Side-chain replacements in a nanobody against the DENND5A RUN domain

The target was the RUN domain of rat DENN domain-containing protein 5A.

Target sequence: TLLLCGECGLVSALEQAFQHGFKSPRLFKNVFIWDFLEKAQTYYETLEQNDVVPEENWHTRARNFCRFVTAVNNTPRNIGKDGKFQMLVCLGARDHLLHHWIALLADCPITAHMYEDVALIKDHTLVNSLIRVLQTLQEFNITLDTS

Starting nanobody, numbered sequentially along the chain: EVQLLESGGGEVQPGGSLRLSCAASGFTLSKARMSWYRQAPGKQREWVSYINPADTISYAESVKGRFTISRDNAKNTLYLQMSSLRAEDTAVYYCAKLPGYSDPEDVNNPDIVWGQGTLVTVKP

The two are predicted to dock like this:
Amino acid sequence: TLLLCGECGLVSALEQAFQHGFKSPRLFKNVFIWDFLEKAQTYYETLEQNDVVPEENWHTRARNFCRFVTAVNNTPRNIGKDGKFQMLVCLGARDHLLHHWIALLADCPITAHMYEDVALIKDHTLVNSLIRVLQTLQEFNITLDTS
Amino acid sequence: EVQLLESGGGEVQPGGSLRLSCAASGFTLSKARMSWYRQAPGKQREWVSYINPADTISYAESVKGRFTISRDNAKNTLYLQMSSLRAEDTAVYYCAKLPGYSDPEDVNNPDIVWGQGTLVTVKP
Repeated sequence: TLLLCGECGLVSALEQAFQHGFKSPRLFKNVFIWDFLEKAQTYYETLEQNDVVPEENWHTRARNFCRFVTAVNNTPRNIGKDGKFQMLVCLGARDHLLHHWIALLADCPITAHMYEDVALIKDHTLVNSLIRVLQTLQEFNITLDTS
Repeated sequence: EVQLLESGGGEVQPGGSLRLSCAASGFTLSKARMSWYRQAPGKQREWVSYINPADTISYAESVKGRFTISRDNAKNTLYLQMSSLRAEDTAVYYCAKLPGYSDPEDVNNPDIVWGQGTLVTVKP
């Protein structure tokens, strides 16, 4: 189980949220949530520096997302695409980054392509509620270290 | 510098239509979360409509079916097409650029960038 986050149900909840309305457009090939995340990574890595308006660390948060996706892809263990998603969620929960990443993904043009219009990630009210819940989890600061 | 300039307000008869425009400068509008708001005399400013970079669009219940938000990326301009206007739609309408994490309905968020507003009057 991935293990470090397995007991809180957060991974399962986010899997359901990202699966809601997700397209599998190819007749003979499954498309995974991890494939969507990699396409979003590619989009943000190619984003031009010429978007010159400073927005609340938006570019820093996009680079942060990309670094974590790369780090998960570079893990030496063969954990599959679902395992990679779970690892990313656990790392984001540990570092209090999930709400930043949800906001990025809700605004990402890749989302327009890969999700049906009824998807949770395309419903700004539901996305804002999810972000507020994730921010609230950050404020409760659950420390499970060895001390 | 981020600037938002609204135009297109005026007087209209009930049942009429207006199209509001918001010319944006200092940022790429298509990569921002954008909204329209309105403030009637003596009332709190309220959210009207929202569009984000993924083309997710939503509307307040009171305007759903009558108002349409859109943008023209080549002109860096946001629009609000209003139809079937009613007396209760009379308000100053504001274009707004939202920060990345905000609830659009939280109008007190200090990171919202507001335009100066354009007055829409629907005659009784």

All structures and outcomes were computed rather than measured, with each effect judged by comparing predicted interfaces.

1. The first trial made the replacement N52F in the binder's CDR2, where asparagine hydrogen-bonded to target D107 and the backbone of A106. The modelled interface deteriorated, and the nanobody could no longer be placed reliably. A phenyl ring cannot form those hydrogen bonds, which probably explained the loss.

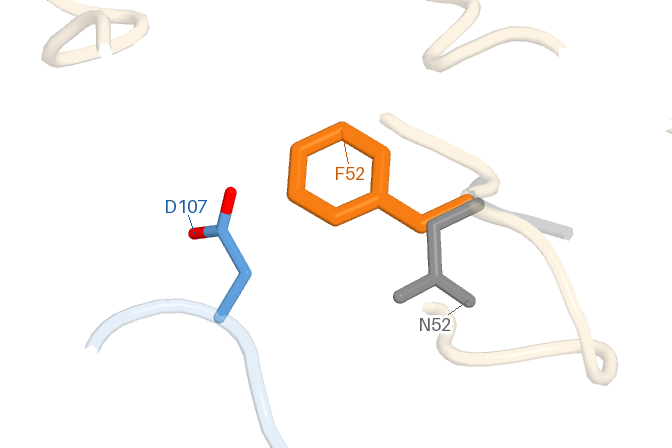
N52F near target D107, with the old binder laid onto the new pose, the old side chain gray, the new one orange and the target blue. Dashes in these pictures mark polar contacts in a single prediction; the text counts only contacts that most of the models share.

2. P53K replaced the neighbouring proline, which rested against target D107. Predicted affinity decreased, and no dependable binding mode emerged. Lysine might seem a natural partner for aspartate, but proline's compact, rigid ring may have mattered more than charge.

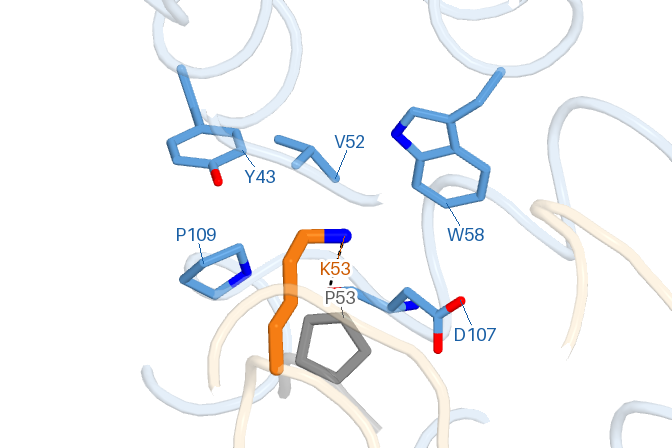
P53K with target Y43, V52, W58, D107 and P109.

3. D111K reversed the charge of a CDR3 residue that had no stable contact with the target. It came out behind in the prediction, with the binder's placement uncertain. The contacts did not explain why.

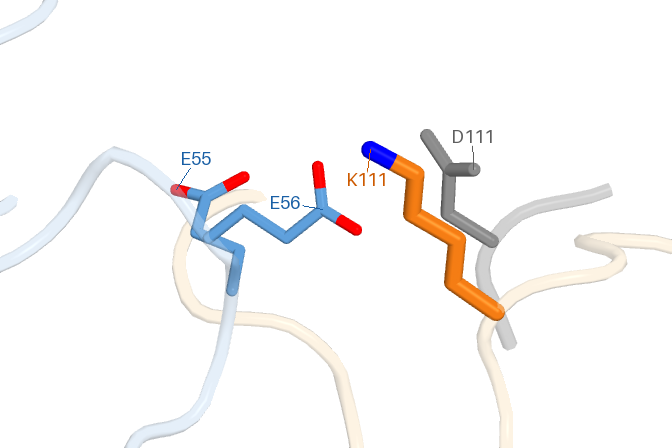
D111K with target E55 and E56.

4. In CDR1, G26K replaced a glycine that only grazed target V52. Predicted affinity was essentially unchanged. The lysine found no lasting partner, although binder Y101 gained contacts with target N128. The starting design remained the current lead.

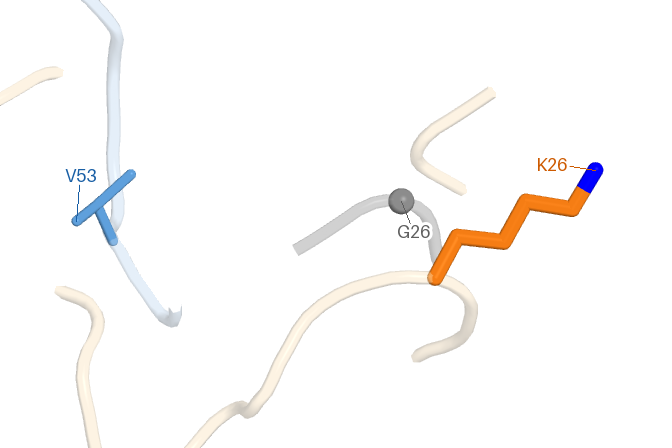
G26K with target V53.

5. K31V changed a CDR1 lysine that lay against target L47 and formed a salt bridge with D51. The modelled interface improved. Valine nestled against target L47, V52 and P54, and binder T28 now touched V52. Covering this nonpolar patch was probably worth more than the salt bridge, since surface charges are already well served by water. K31V was carried forward.

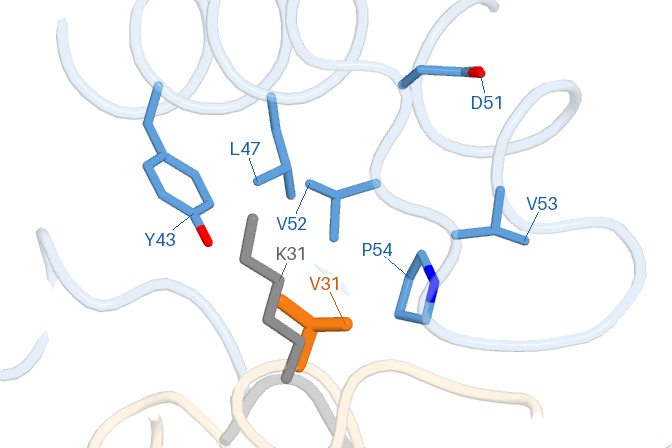
K31V with target L47, D51, V52 and P54.

6. P53Y put an aromatic ring in place of the binder's proline beside target D107. The predicted effect was strongly negative, and the complex had no credible arrangement. Together with the lysine result, this suggested that the position had little room or that the loop relied on proline's shape.

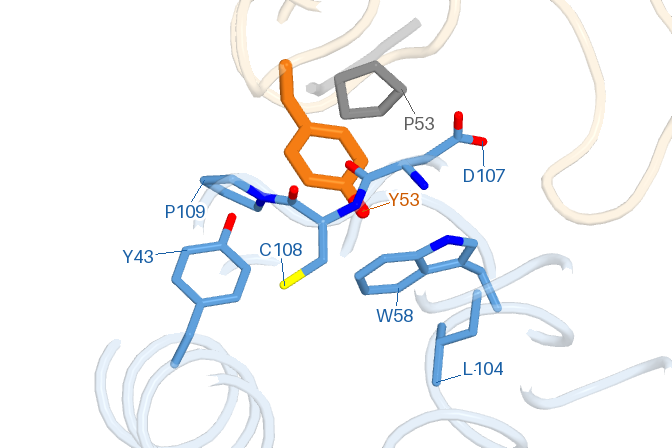
P53Y with target Y43, W58, D107 and P109.

7. Y101N shortened a CDR3 residue that, in the current lead, leaned on target A103. The predicted effect was neutral, so tyrosine stayed. Asparagine kept that contact and hydrogen-bonded to target H100. Gains and losses may have cancelled: binder D103 engaged target N128, while CDR1 lost some of its nonpolar contact.

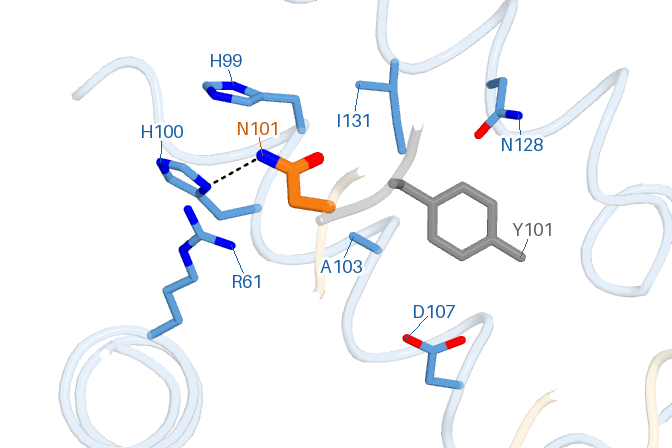
Y101N with target H100, A103 and N128.

8. Y101M exchanged the same tyrosine, next to target A103, for methionine. Predicted affinity increased. Methionine lay along target H99, H100 and A103, and binder E105 gained a hydrogen bond to target H124. A long, flexible chain probably followed this helical surface better than a rigid ring. K31V/Y101M became the current lead.

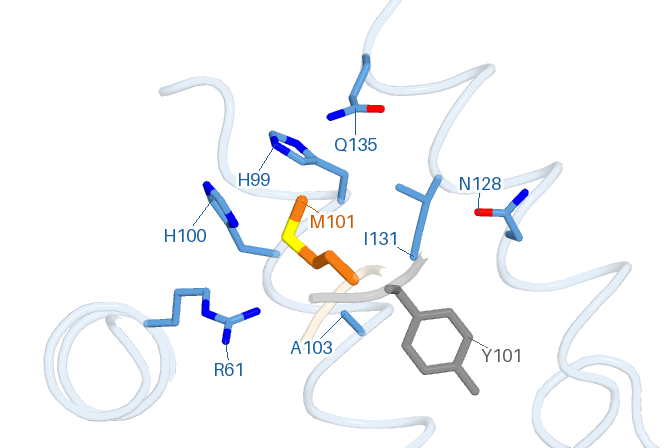
Y101M with target H99, H100, A103 and I131.

9. V31L enlarged the binder's valine, which sat against target L47, V52 and P54. The variant came out behind in the prediction. Leucine merely brushed target Y43 and V52, and binder T28 lost its contact with V52. The patch appeared to need valine's compact, branched shape as well as a nonpolar surface.

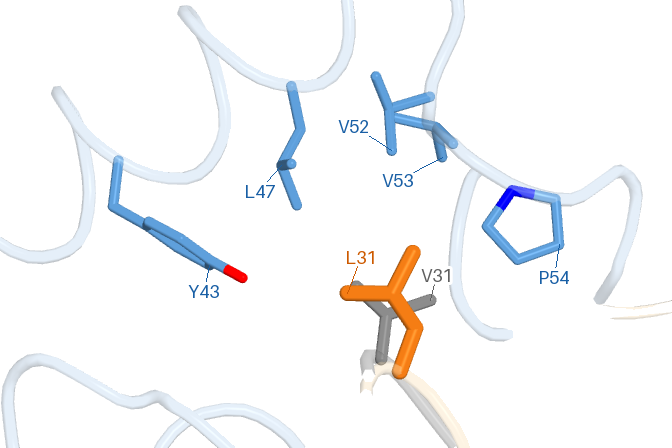
V31L with target Y43, L47, V52 and P54.

10. E105N replaced the CDR3 glutamate that hydrogen-bonded to target H124. The modelled interface deteriorated. Asparagine made no persistent contact, and binder W47 and S58 also let go of H124, although Y50 returned to it. The shorter, neutral side chain probably could not reach the histidine.

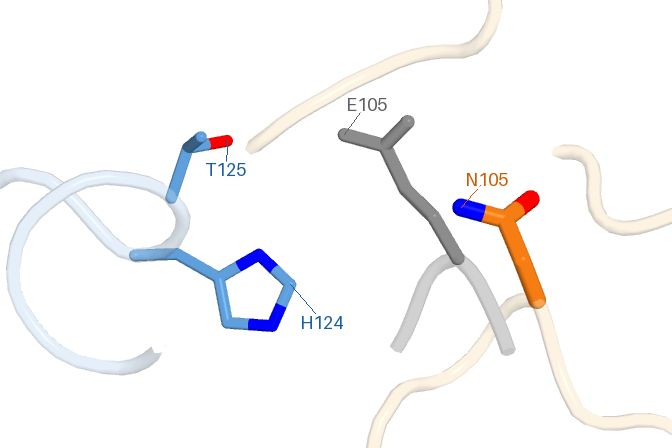
E105N with target H124 and T125.

11. D103Q altered a CDR3 aspartate that rested on target N128. The predicted effect was negative. Glutamine still touched N128, but binder T28 and V31 lost contact with target V52 and P54, respectively. The added length or missing charge may have shifted how the whole nanobody sat.

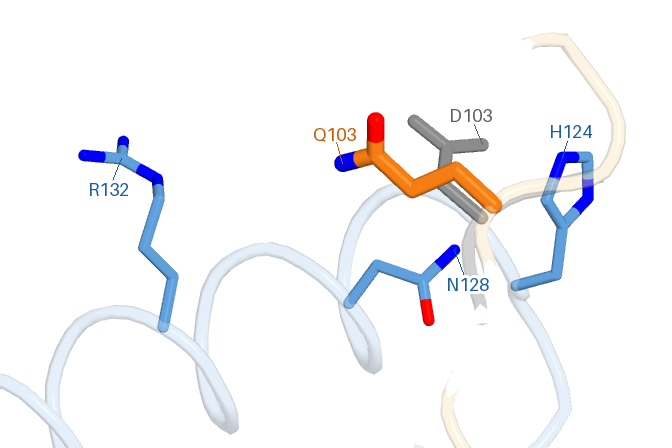
D103Q with target H124, N128 and R132.

12. G26Y replaced the CDR1 glycine, which had no regular partner in the current lead. It came out level in the prediction and was not kept. Like lysine before it, tyrosine failed to engage the target, suggesting that this position lay outside the useful interface.

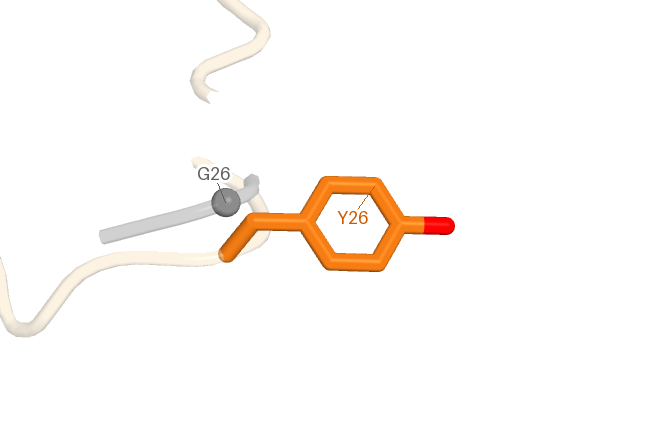
G26Y, with no target residue near enough to be drawn.

13. E105D kept the charge but shortened the binder's glutamate, the one bonded to target H124. Predicted affinity decreased. Aspartate lost the hydrogen bond, just as asparagine had. Charge alone was therefore insufficient, and glutamate's extra methylene group probably supplied the necessary reach.

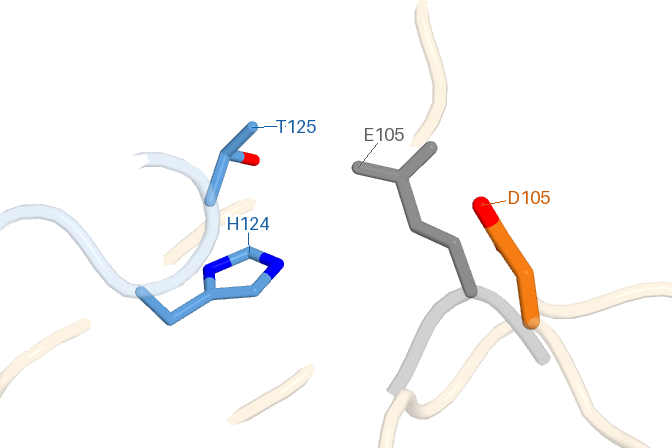
E105D with target H124 and T125.

14. M101Q put a polar chain of similar length in place of the binder's methionine on target H99, H100 and A103. Predicted affinity held about steady. Glutamine hydrogen-bonded to both histidines and touched target A103 and I131, while binder E105 lost its bond to target H124. Length and flexibility seemed to matter more here than polarity. Methionine was retained.

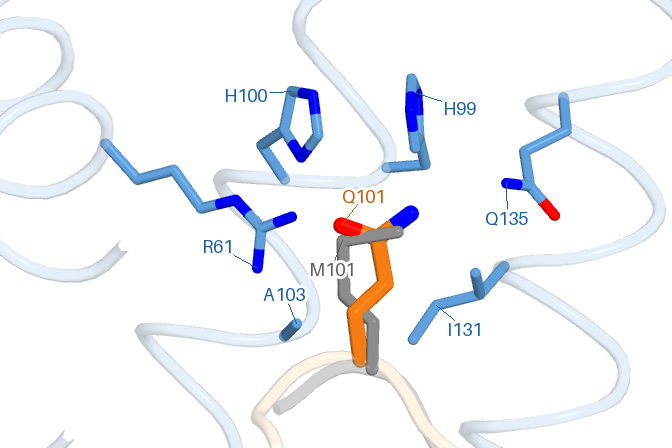
M101Q with target H99, H100, A103 and I131.

15. P99R replaced a CDR3 proline that made no consistent contact with the target. The modelled interface improved slightly. Arginine just reached target E55 and E56, and binder Y50 regained its contact with target H124. Loose attraction to the acidic loop could account for the small gain. The current lead became K31V/P99R/Y101M.

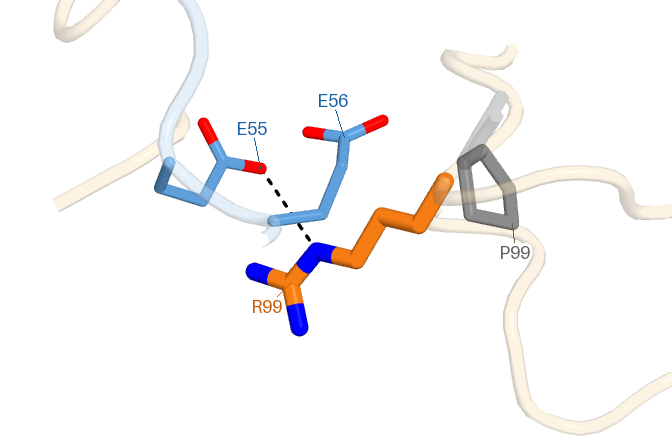
P99R with target E55 and E56.

16. D103Q was tried again in this background, where the binder's aspartate both touched and hydrogen-bonded to target N128. The predicted effect was probably negative. Glutamine preserved both interactions, but binder Y50, T56 and M101 lost contact with target H124, K122 and H100, respectively. As before, any cost seemed to arise elsewhere in the interface, and aspartate stayed.

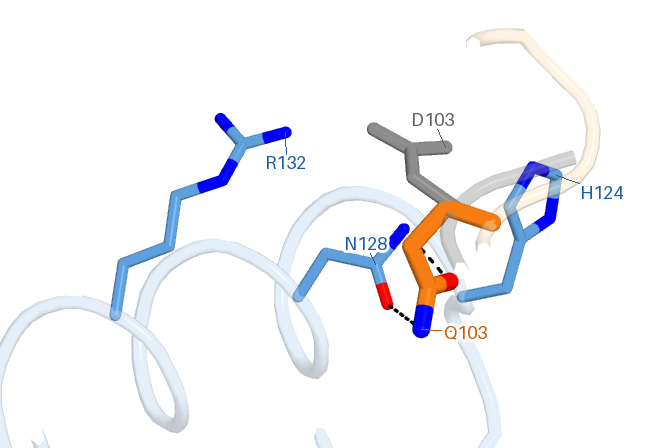
D103Q with target H124, N128 and R132.

17. K97N removed the CDR3 lysine that formed a salt bridge with target E55. Predicted affinity decreased. Asparagine had no stable partner, and binder E105 lost its bonds to target H124 and T125. New hydrogen bonds from binder T28 and A54 to the target's backbone did not compensate. The acidic loop appeared to favor a long, positive side chain.

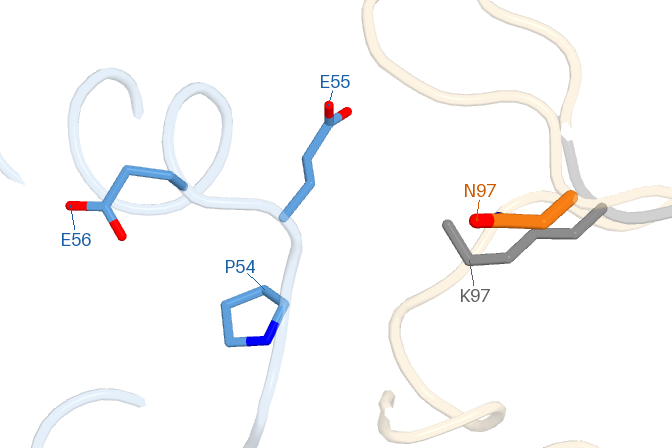
K97N with target P54, E55 and E56.

18. N52S shortened the CDR2 asparagine that bonded to target D107 and the backbone of A106. It came out far behind in the prediction, leaving the binder's position unresolved. Since neither a small hydroxyl group nor a large ring could substitute, the geometry of asparagine's amide was probably important.

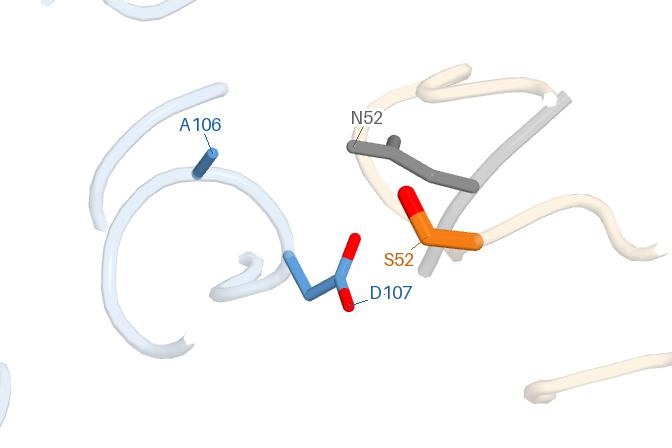
N52S with target A106 and D107.

The best design overall was K31V/P99R/Y101M. It came out far ahead of the starting nanobody in the prediction, although its interface was modelled with only moderate confidence.

Final sequence: EVQLLESGGGEVQPGGSLRLSCAASGFTLSVARMSWYRQAPGKQREWVSYINPADTISYAESVKGRFTISRDNAKNTLYLQMSSLRAEDTAVYYCAKLRGMSDPEDVNNPDIVWGQGTLVTVKP

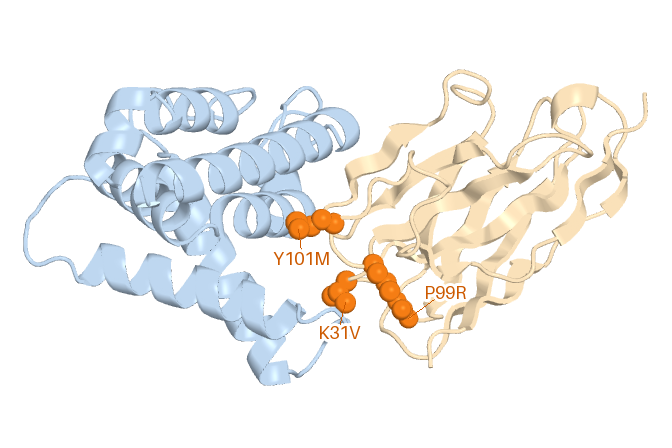
The final complex, with the target pale blue, the binder pale orange and the side chains from K31V/P99R/Y101M as orange spheres.

Against this target, the predictions favored keeping binder N52 and P53, which joined R33 and A54 around target D107. They preferred a compact nonpolar residue, valine, at binder position 31 for the target's L47, V52 and P54 patch. Binder position 101 suited a long, flexible chain against target H99, H100 and A103, with methionine and glutamine about equal.

The predictions also favored positive charge facing target E55 and E56, supplied by binder K97 and, with a slight benefit, R99. Binder position 105 called for glutamate's reach to target H124 and T125, while binder W47, Y50, S58 and P104 also met that histidine. At binder position 103, aspartate was preferred to glutamine opposite target N128.

The replacements to avoid were those that removed the binder's amide at 52, added bulk at 31 or 53, shortened 105, neutralized 97 or, for unclear reasons, reversed the charge at 111. Larger side chains at 26 brought no predicted benefit.